# Nanobody mutations at the interface with a MoaD/ThiS family protein

The target was a MoaD/ThiS family protein from Sphingomonadales: MTDGKEARLQIELCGRLADPCGRVVEIAVPDAGLSVTAMLAALEQTHPALRQPLARGRIRACINEVVAPRDAWVAPGDLVALFPPVSGG

The starting nanobody, numbered sequentially along its chain, was: QWQLVESGGGLVQAGGSLRLSCTASGFTFSELQFGWYRQTAGNEREWVAFIENSGATKYADSVKGRFTISRDNAKNTVYLQMNSLKPEDTAVYYCATYKYSIRGLSTYWGQGTPVTVSS

Predicted complex (target, then binder):
């Protein structure tokens, strides 16, 4: 077991994304953070029940209440929320 | 069996440059992100720079503009180009990589390469 330069990231799962794992999940991440793209990939690995919902695409991410692109950086302690696609498409 | 091996450390005068290398084996290199950390005696390891599998990079404020992280997937190697070195950059530098699973994050470390910056 390697010692950690790791931190905890809490991710709010909004709408139907909360069905498999609840409204908030917590994952360990590098203490420097990671991109939104890498965070989504990590979630698929740590929480397999989220793989299909996340893989369908069109998931929106917000960091500190601001919509963020997939290359945006997420730091530990940021407020992260994921939203499903808008109903009806 | 995985392995991370750092090299390129040494003694350099302030204002000088060094290039560190981290060669990885036993991993699917192109799918992983890598970080450089440094540690002085009696202190915790400090994050310096990250590079993701996409090539996206991020730097600690203390090294922005002076250090550049890069990767060469064909050689399974990550680099840290350190320019305008200062005595406070003196540390053992470690390469790290990360894997995720249902058990969470696992961090893998090299053995480190010492860097000394003299005034």
């Amino acid at each position: 077991m390697t010692d950690g330069k790791e931190a905890r990231l809490q991710i709010e799962l909004c709408g139907r994304l909360a069905d498999p794992c609840g409204r908030v999940v917590e994952i360990a991440v590098p203490d420097a953070g990671l991109s939104v793209t890498a965070m989504l990939a990590a979630l698929e690995q740590t929480h397999p029940a989220l793989r299909q919902p996340l893989a369908r695409g069109r998931i929106r991410a917000c960091i500190n209440e601001v919509v963020a692109p997939r290359d945006a950086w997420v730091a530990p302690g940021d407020l992260v929320a994921l939203f499903p696609p808008v109903s009806g498409g | 069996q995985w392995q991370l091996v750092e090299s390129g450390g040494g003694l350099v005068q302030a204002g000088g440059s060094l290039r560190l290398s981290c060669t990885a084996s036993g991993f699917t290199f192109s799918e992983l992100q890598f970080g450089w950390y440094r540690q002085t005696a009696g202190n915790e390891r400090e994050w310096v720079a990250f590079i993701e599998n996409s090539g996206a990079t991020k730097y600690a404020d203390s090294v922005k503009g002076r250090f550049t992280i890069s990767r060469d997937n064909a050689k399974n190697t990550v680099y840290l180009q350190m320019n305008s070195l200062k005595p406070e950059d003196t540390a053992v530098y470690y390469c790290a990589t990360y894997k995720y699973s249902i058990r969470g994050l696992s961090t893998y470390w090299g053995q480190g390469t010492p860097v000394t910056v003299s005034s």

All structures and binding outcomes here were computed, and none was checked by experiment.

## CDR1 and CDR2

The first design, Gln33Val, left predicted binding about the same. Neither side chain at this CDR1 position made steady contact with the target, which probably explained the indifference. The starting nanobody remained the current lead.

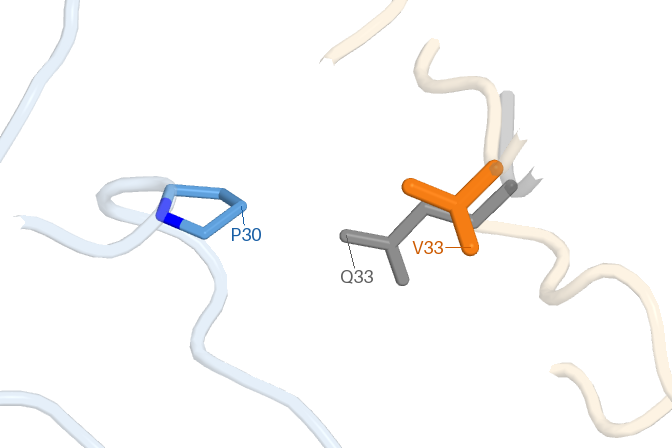
Gln33Val, with the old side chain in gray, the new one in orange and target Pro30 in blue. The close-ups each come from a single predicted structure, whose polar contacts are dashed; the discussion ignores those that don't recur across predictions.

Glu52Met + Ser101Tyr came out far behind in the prediction. In CDR2, Glu52 had hydrogen-bonded to both the backbone and side chain of target Ser35, a role that methionine is poorly equipped for. Ser101 in CDR3 had only grazed the target. The complex could not be modelled reliably, and neither mutation could be singled out.

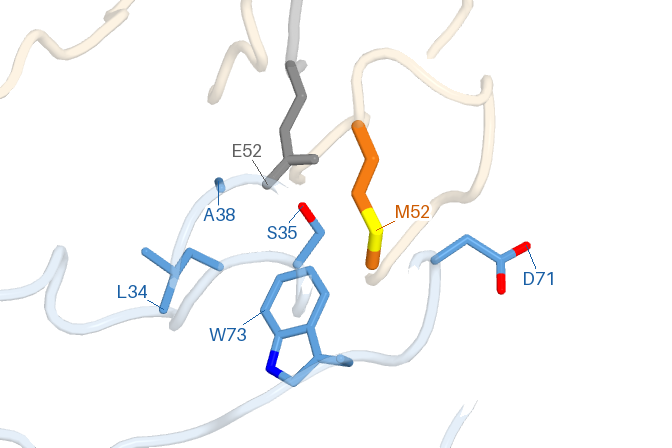
Glu52Met with target Leu34, Ser35, Ala38, Asp71 and Trp73.

With Glu52Thr + Leu105Met, predicted binding was weaker. The shorter threonine scarcely reached target Ser35, and the hydrogen bonds there disappeared. Met105 in CDR3 kept leucine's contacts with target Ala28, Val29 and Pro30 and added Glu6. The lost hydrogen bonds seemed the likelier cause, although the mutations were not separated.

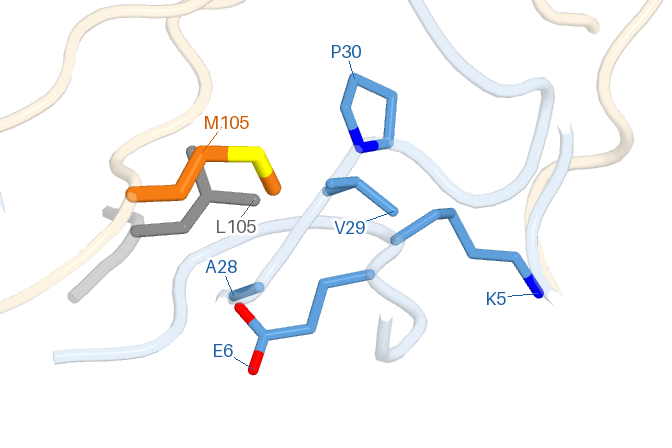
Leu105Met with target Lys5, Glu6, Ala28, Val29 and Pro30.

## CDR3 and the target's helical face

Glu52Asn + Tyr100Leu was predicted to be severely damaging. The nanobody's Tyr100 had rested against the helical target residues Ala42, Gln45 and Thr46. This design removed that ring and also shortened the side chain serving target Ser35. Either could have mattered, and no trustworthy binding mode emerged to distinguish them.

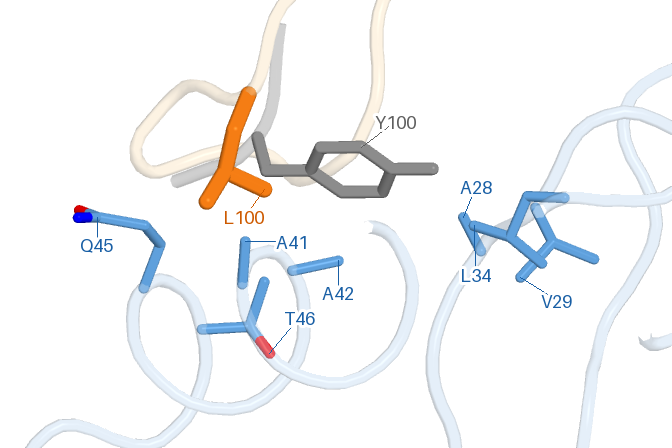
Tyr100Leu with target residues including Leu34, Ala42, Gln45 and Thr46.

Gln33Val + Tyr100Trp came out ahead in the prediction and became the current lead, carrying both mutations forward. Trp100 still touched target Ala42 and Thr46, but its larger ring also reached Pro30 and Leu34, and it hydrogen-bonded to the backbone of target Ala28. Val33 made no steady contact and had been neutral alone, so the gain probably came from tryptophan bridging the target's strand and helix.

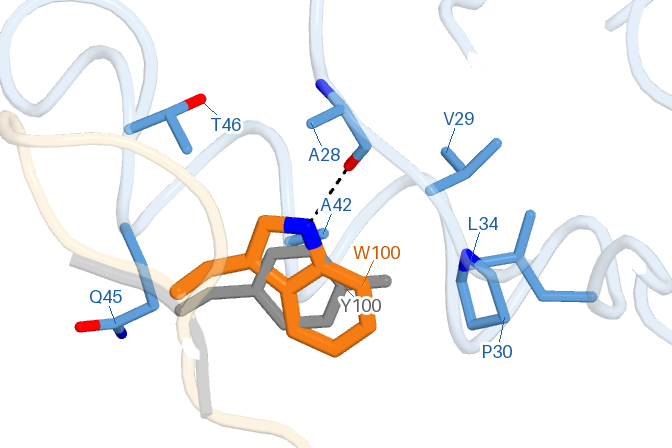
Tyr100Trp among target Ala28, Val29, Pro30, Leu34, Ala42, Gln45 and Thr46.

Ile102Asn weakened predicted binding. Ile102 had leaned on target Pro48 while its backbone hydrogen-bonded to that of target Gln45. Asparagine lost both interactions, suggesting that the hydrophobic side chain had helped hold the main chain in position.

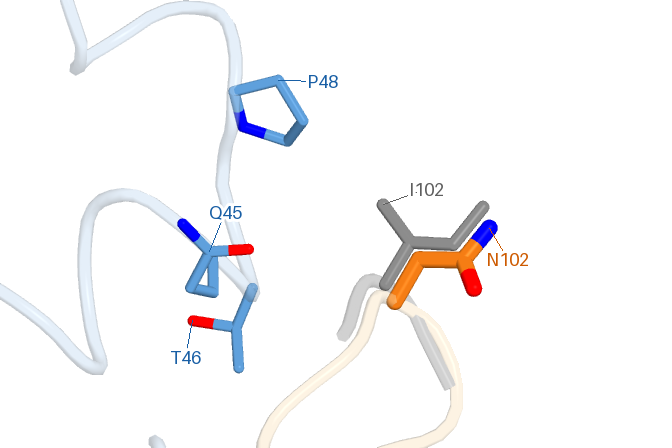
Ile102Asn with target Gln45, Thr46 and Pro48.

## CDR3 and the target's strands

Leu105Trp fell far behind the current lead in the prediction. Leucine had fitted against the target's strand residues Glu6, Ala28 and Val29. An indole may have been too bulky for that spot, but there was no dependable model of the complex to confirm it.

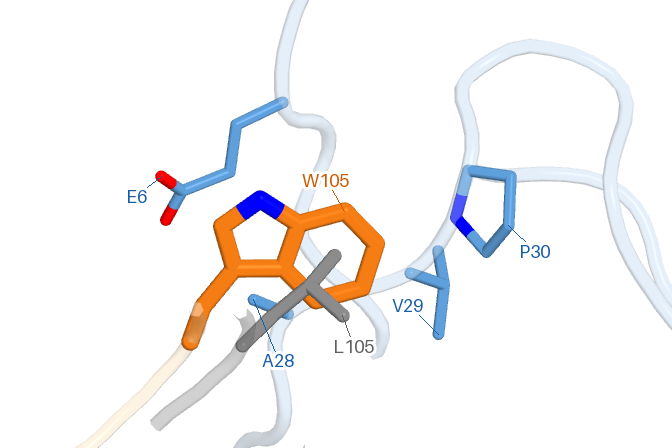
Leu105Trp with target Glu6, Ala28, Val29 and Pro30.

Tyr98Trp was predicted to be advantageous and joined the current lead. Both aromatic side chains lay against target Pro30, and the broader indole plausibly covered the proline ring better. A hydrogen bond also appeared between the nanobody's Thr107 and target Glu6, so part of the benefit may have been indirect.

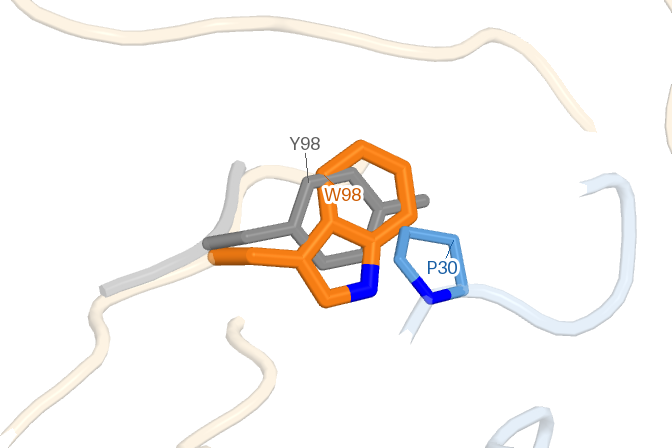
Tyr98Trp beside target Pro30.

For Thr107His, predicted binding was weaker. Histidine preserved the hydrogen bond to target Glu6 and added packing against the same residue, so the contacts did not explain the setback.

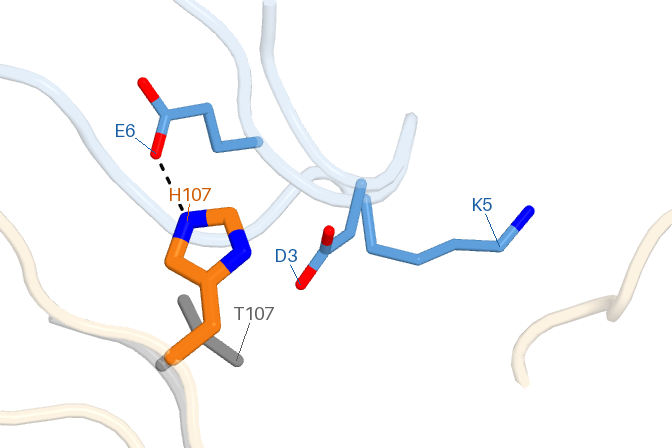
Thr107His with target Asp3, Lys5 and Glu6.

Leu105Asp made predicted binding much weaker. Aspartate gained a salt bridge to target Arg8 and a hydrogen bond to the Ala28 backbone, but gave up packing on Glu6 and Val29. Elsewhere, the nanobody's Trp100 lost target Pro30, and framework Tyr37 and Arg45 lost contacts with target Lys5. The new polar interactions apparently could not repay the cost of placing a charge where leucine had fitted.

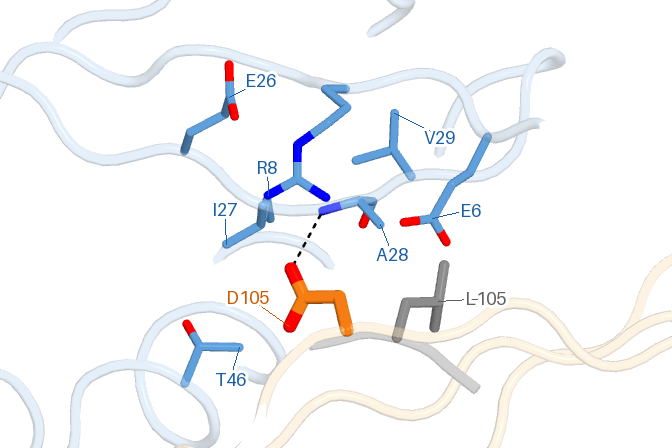
Leu105Asp with target residues including Glu6, Arg8, Ala28 and Val29.

## CDR3 around target Gln45 and Thr46

Gly104Asp came out behind in the prediction. Both residues merely brushed target Thr46, but the backbone hydrogen bond between the nanobody's Ile102 and target Gln45 was lost. Glycine may have allowed a loop shape that aspartate adopted less easily.

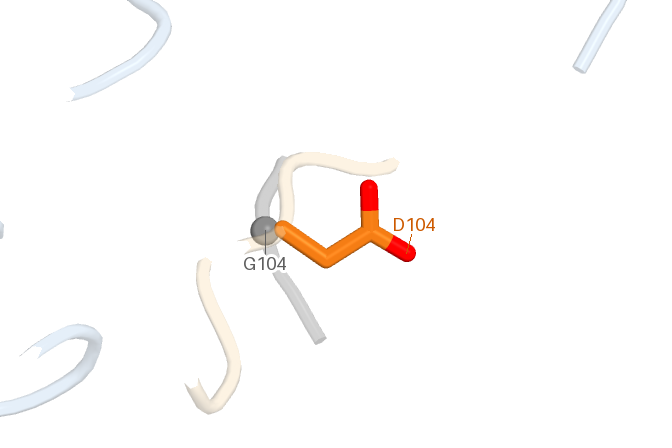
Gly104Asp, with no target residue near enough to be drawn.

Trp100Asn + Tyr108Val was predicted to be highly damaging. Asn100 touched only target Gln45, giving up tryptophan's reach across strand and helix. The nanobody's backbone hydrogen bonds to target Lys5 and Gln45 also vanished, while its Arg103 gained a salt bridge to target Glu6 but approached the like-charged Arg8. Position 108 had no steady contact before or after, making position 100 the likelier, though unproven, cause.

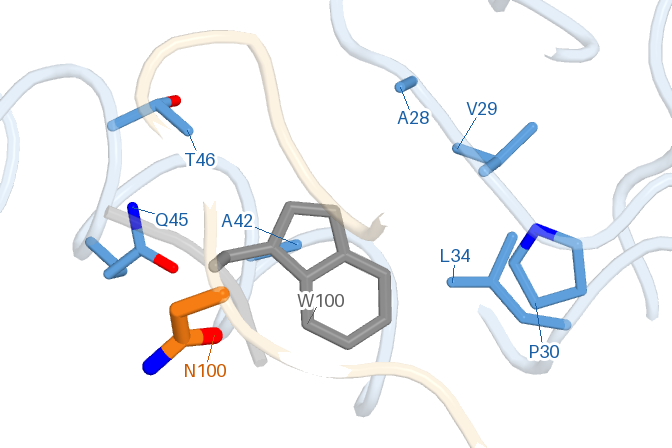
Trp100Asn with target residues including Ala28, Pro30, Leu34 and Gln45.

Predicted binding was weaker with Ser101Arg. Arginine, like serine, only skimmed target Gln45 and Thr46, and the neighbouring Ile102 again lost its backbone hydrogen bond to target Gln45. As at position 104, a residue with little contact of its own seemed to influence how the loop sat.

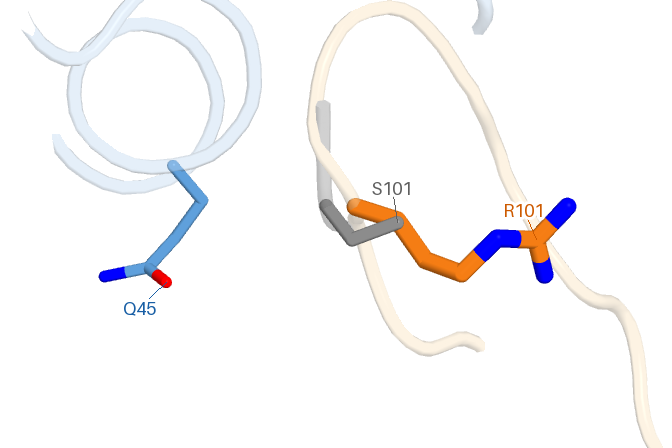
Ser101Arg beside target Gln45.

Glu52Leu + Trp100Val trailed the current lead by a wide margin in the prediction. Leucine's side chain could not supply glutamate's hydrogen bonds to target Ser35, and valine was presumably too small to replace the indole. The nanobody could not be placed with confidence, leaving each mutation's share unknown.

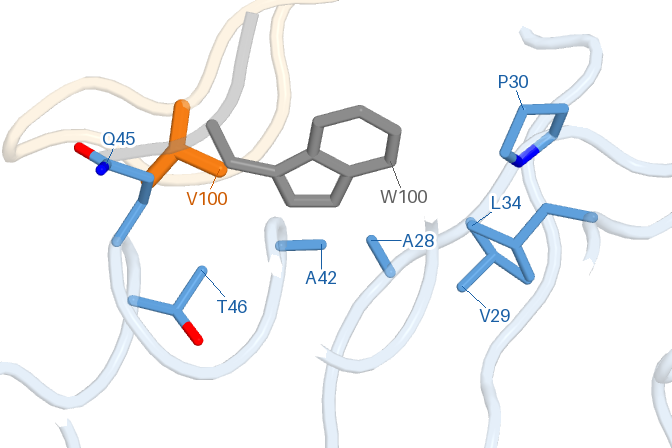
Trp100Val laid onto the earlier design's pose, with target residues including Pro30, Leu34, Ala42 and Thr46.

Trp100Tyr, which restored the starting residue, gave much weaker predicted binding. Tyrosine kept the hydrogen bond to the backbone of target Ala28 and still lay against the helix, but it no longer reached target Pro30 or Leu34. This single mutation isolated the value of tryptophan and suggested that its advantage lay in the wider nonpolar contact.

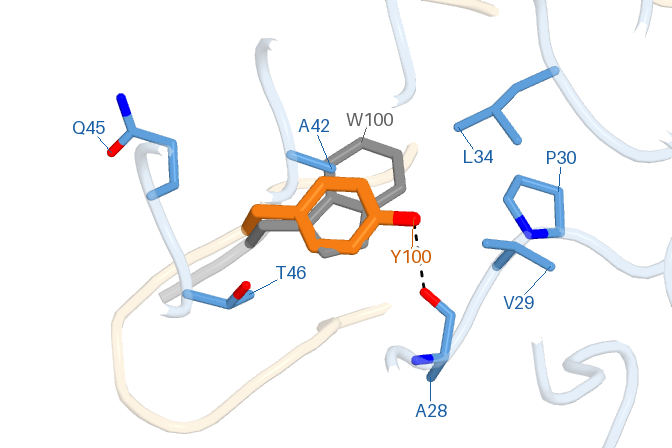
Trp100Tyr among target Ala28, Val29, Pro30, Leu34, Ala42, Gln45 and Thr46.

## CDR2 and target Trp73

Phe50Ile strengthened predicted binding and became the current lead. Isoleucine retained phenylalanine's contacts with target Pro30 and Trp73 and added Ala32. Nearby, the nanobody's Trp47 gained packing against target Asp31, and its Glu52 against target Trp73. The smaller, branched side chain may have let the surfaces settle closer together.

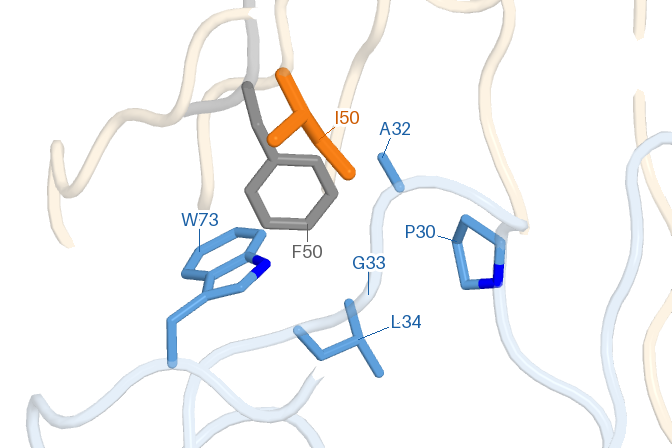
Phe50Ile with target Pro30, Ala32, Gly33, Leu34 and Trp73.

## The whole interface

The best design overall was Gln33Val + Phe50Ile + Tyr98Trp + Tyr100Trp. Its interface was modelled with confidence, and its predicted binding was far stronger than that of the starting nanobody.

Its sequence was: QWQLVESGGGLVQAGGSLRLSCTASGFTFSELVFGWYRQTAGNEREWVAIIENSGATKYADSVKGRFTISRDNAKNTVYLQMNSLKPEDTAVYYCATWKWSIRGLSTYWGQGTPVTVSS

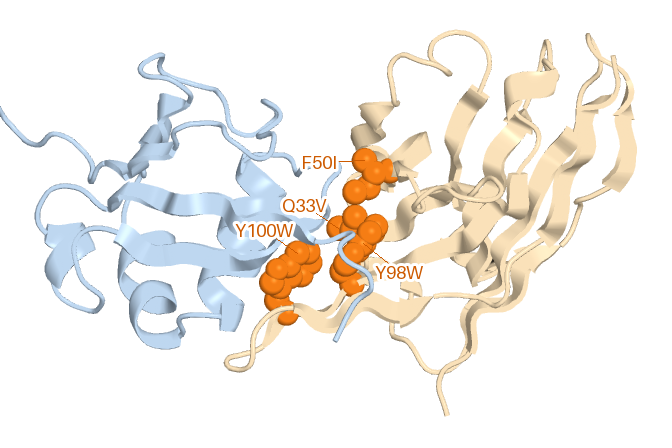
The final complex, with the target in pale blue, the nanobody in pale orange and the mutated side chains as orange spheres.

The predictions favored well-fitted hydrophobic coverage around target Pro30. On the nanobody, that meant tryptophan at 100 to span strand and helix, tryptophan at 98 against the proline, and the more compact isoleucine at 50. Leucine at 105 and isoleucine at 102 were preferred over the replacements tried, whereas Val33 showed no benefit alone.

Polar contacts surrounded this patch. The nanobody's Glu52 bonded to target Ser35, its Thr107 to target Glu6, and its Ile102 backbone to target Gln45. Every design that replaced Glu52 fell behind, although each also carried another mutation. Framework Tyr37, Glu44, Arg45, Trp47 and Trp109 met the target loops around Lys5 and Asp31, and CDR2's Lys58 lay on target Trp73, but these positions were never varied.

The predictions argued against anything smaller than tryptophan at nanobody position 100, great bulk or a negative charge at 105, polar asparagine at 102 and histidine at 107. They also favored keeping Ser101 and Gly104 small, probably so that CDR3 could hold its backbone against the target's helix.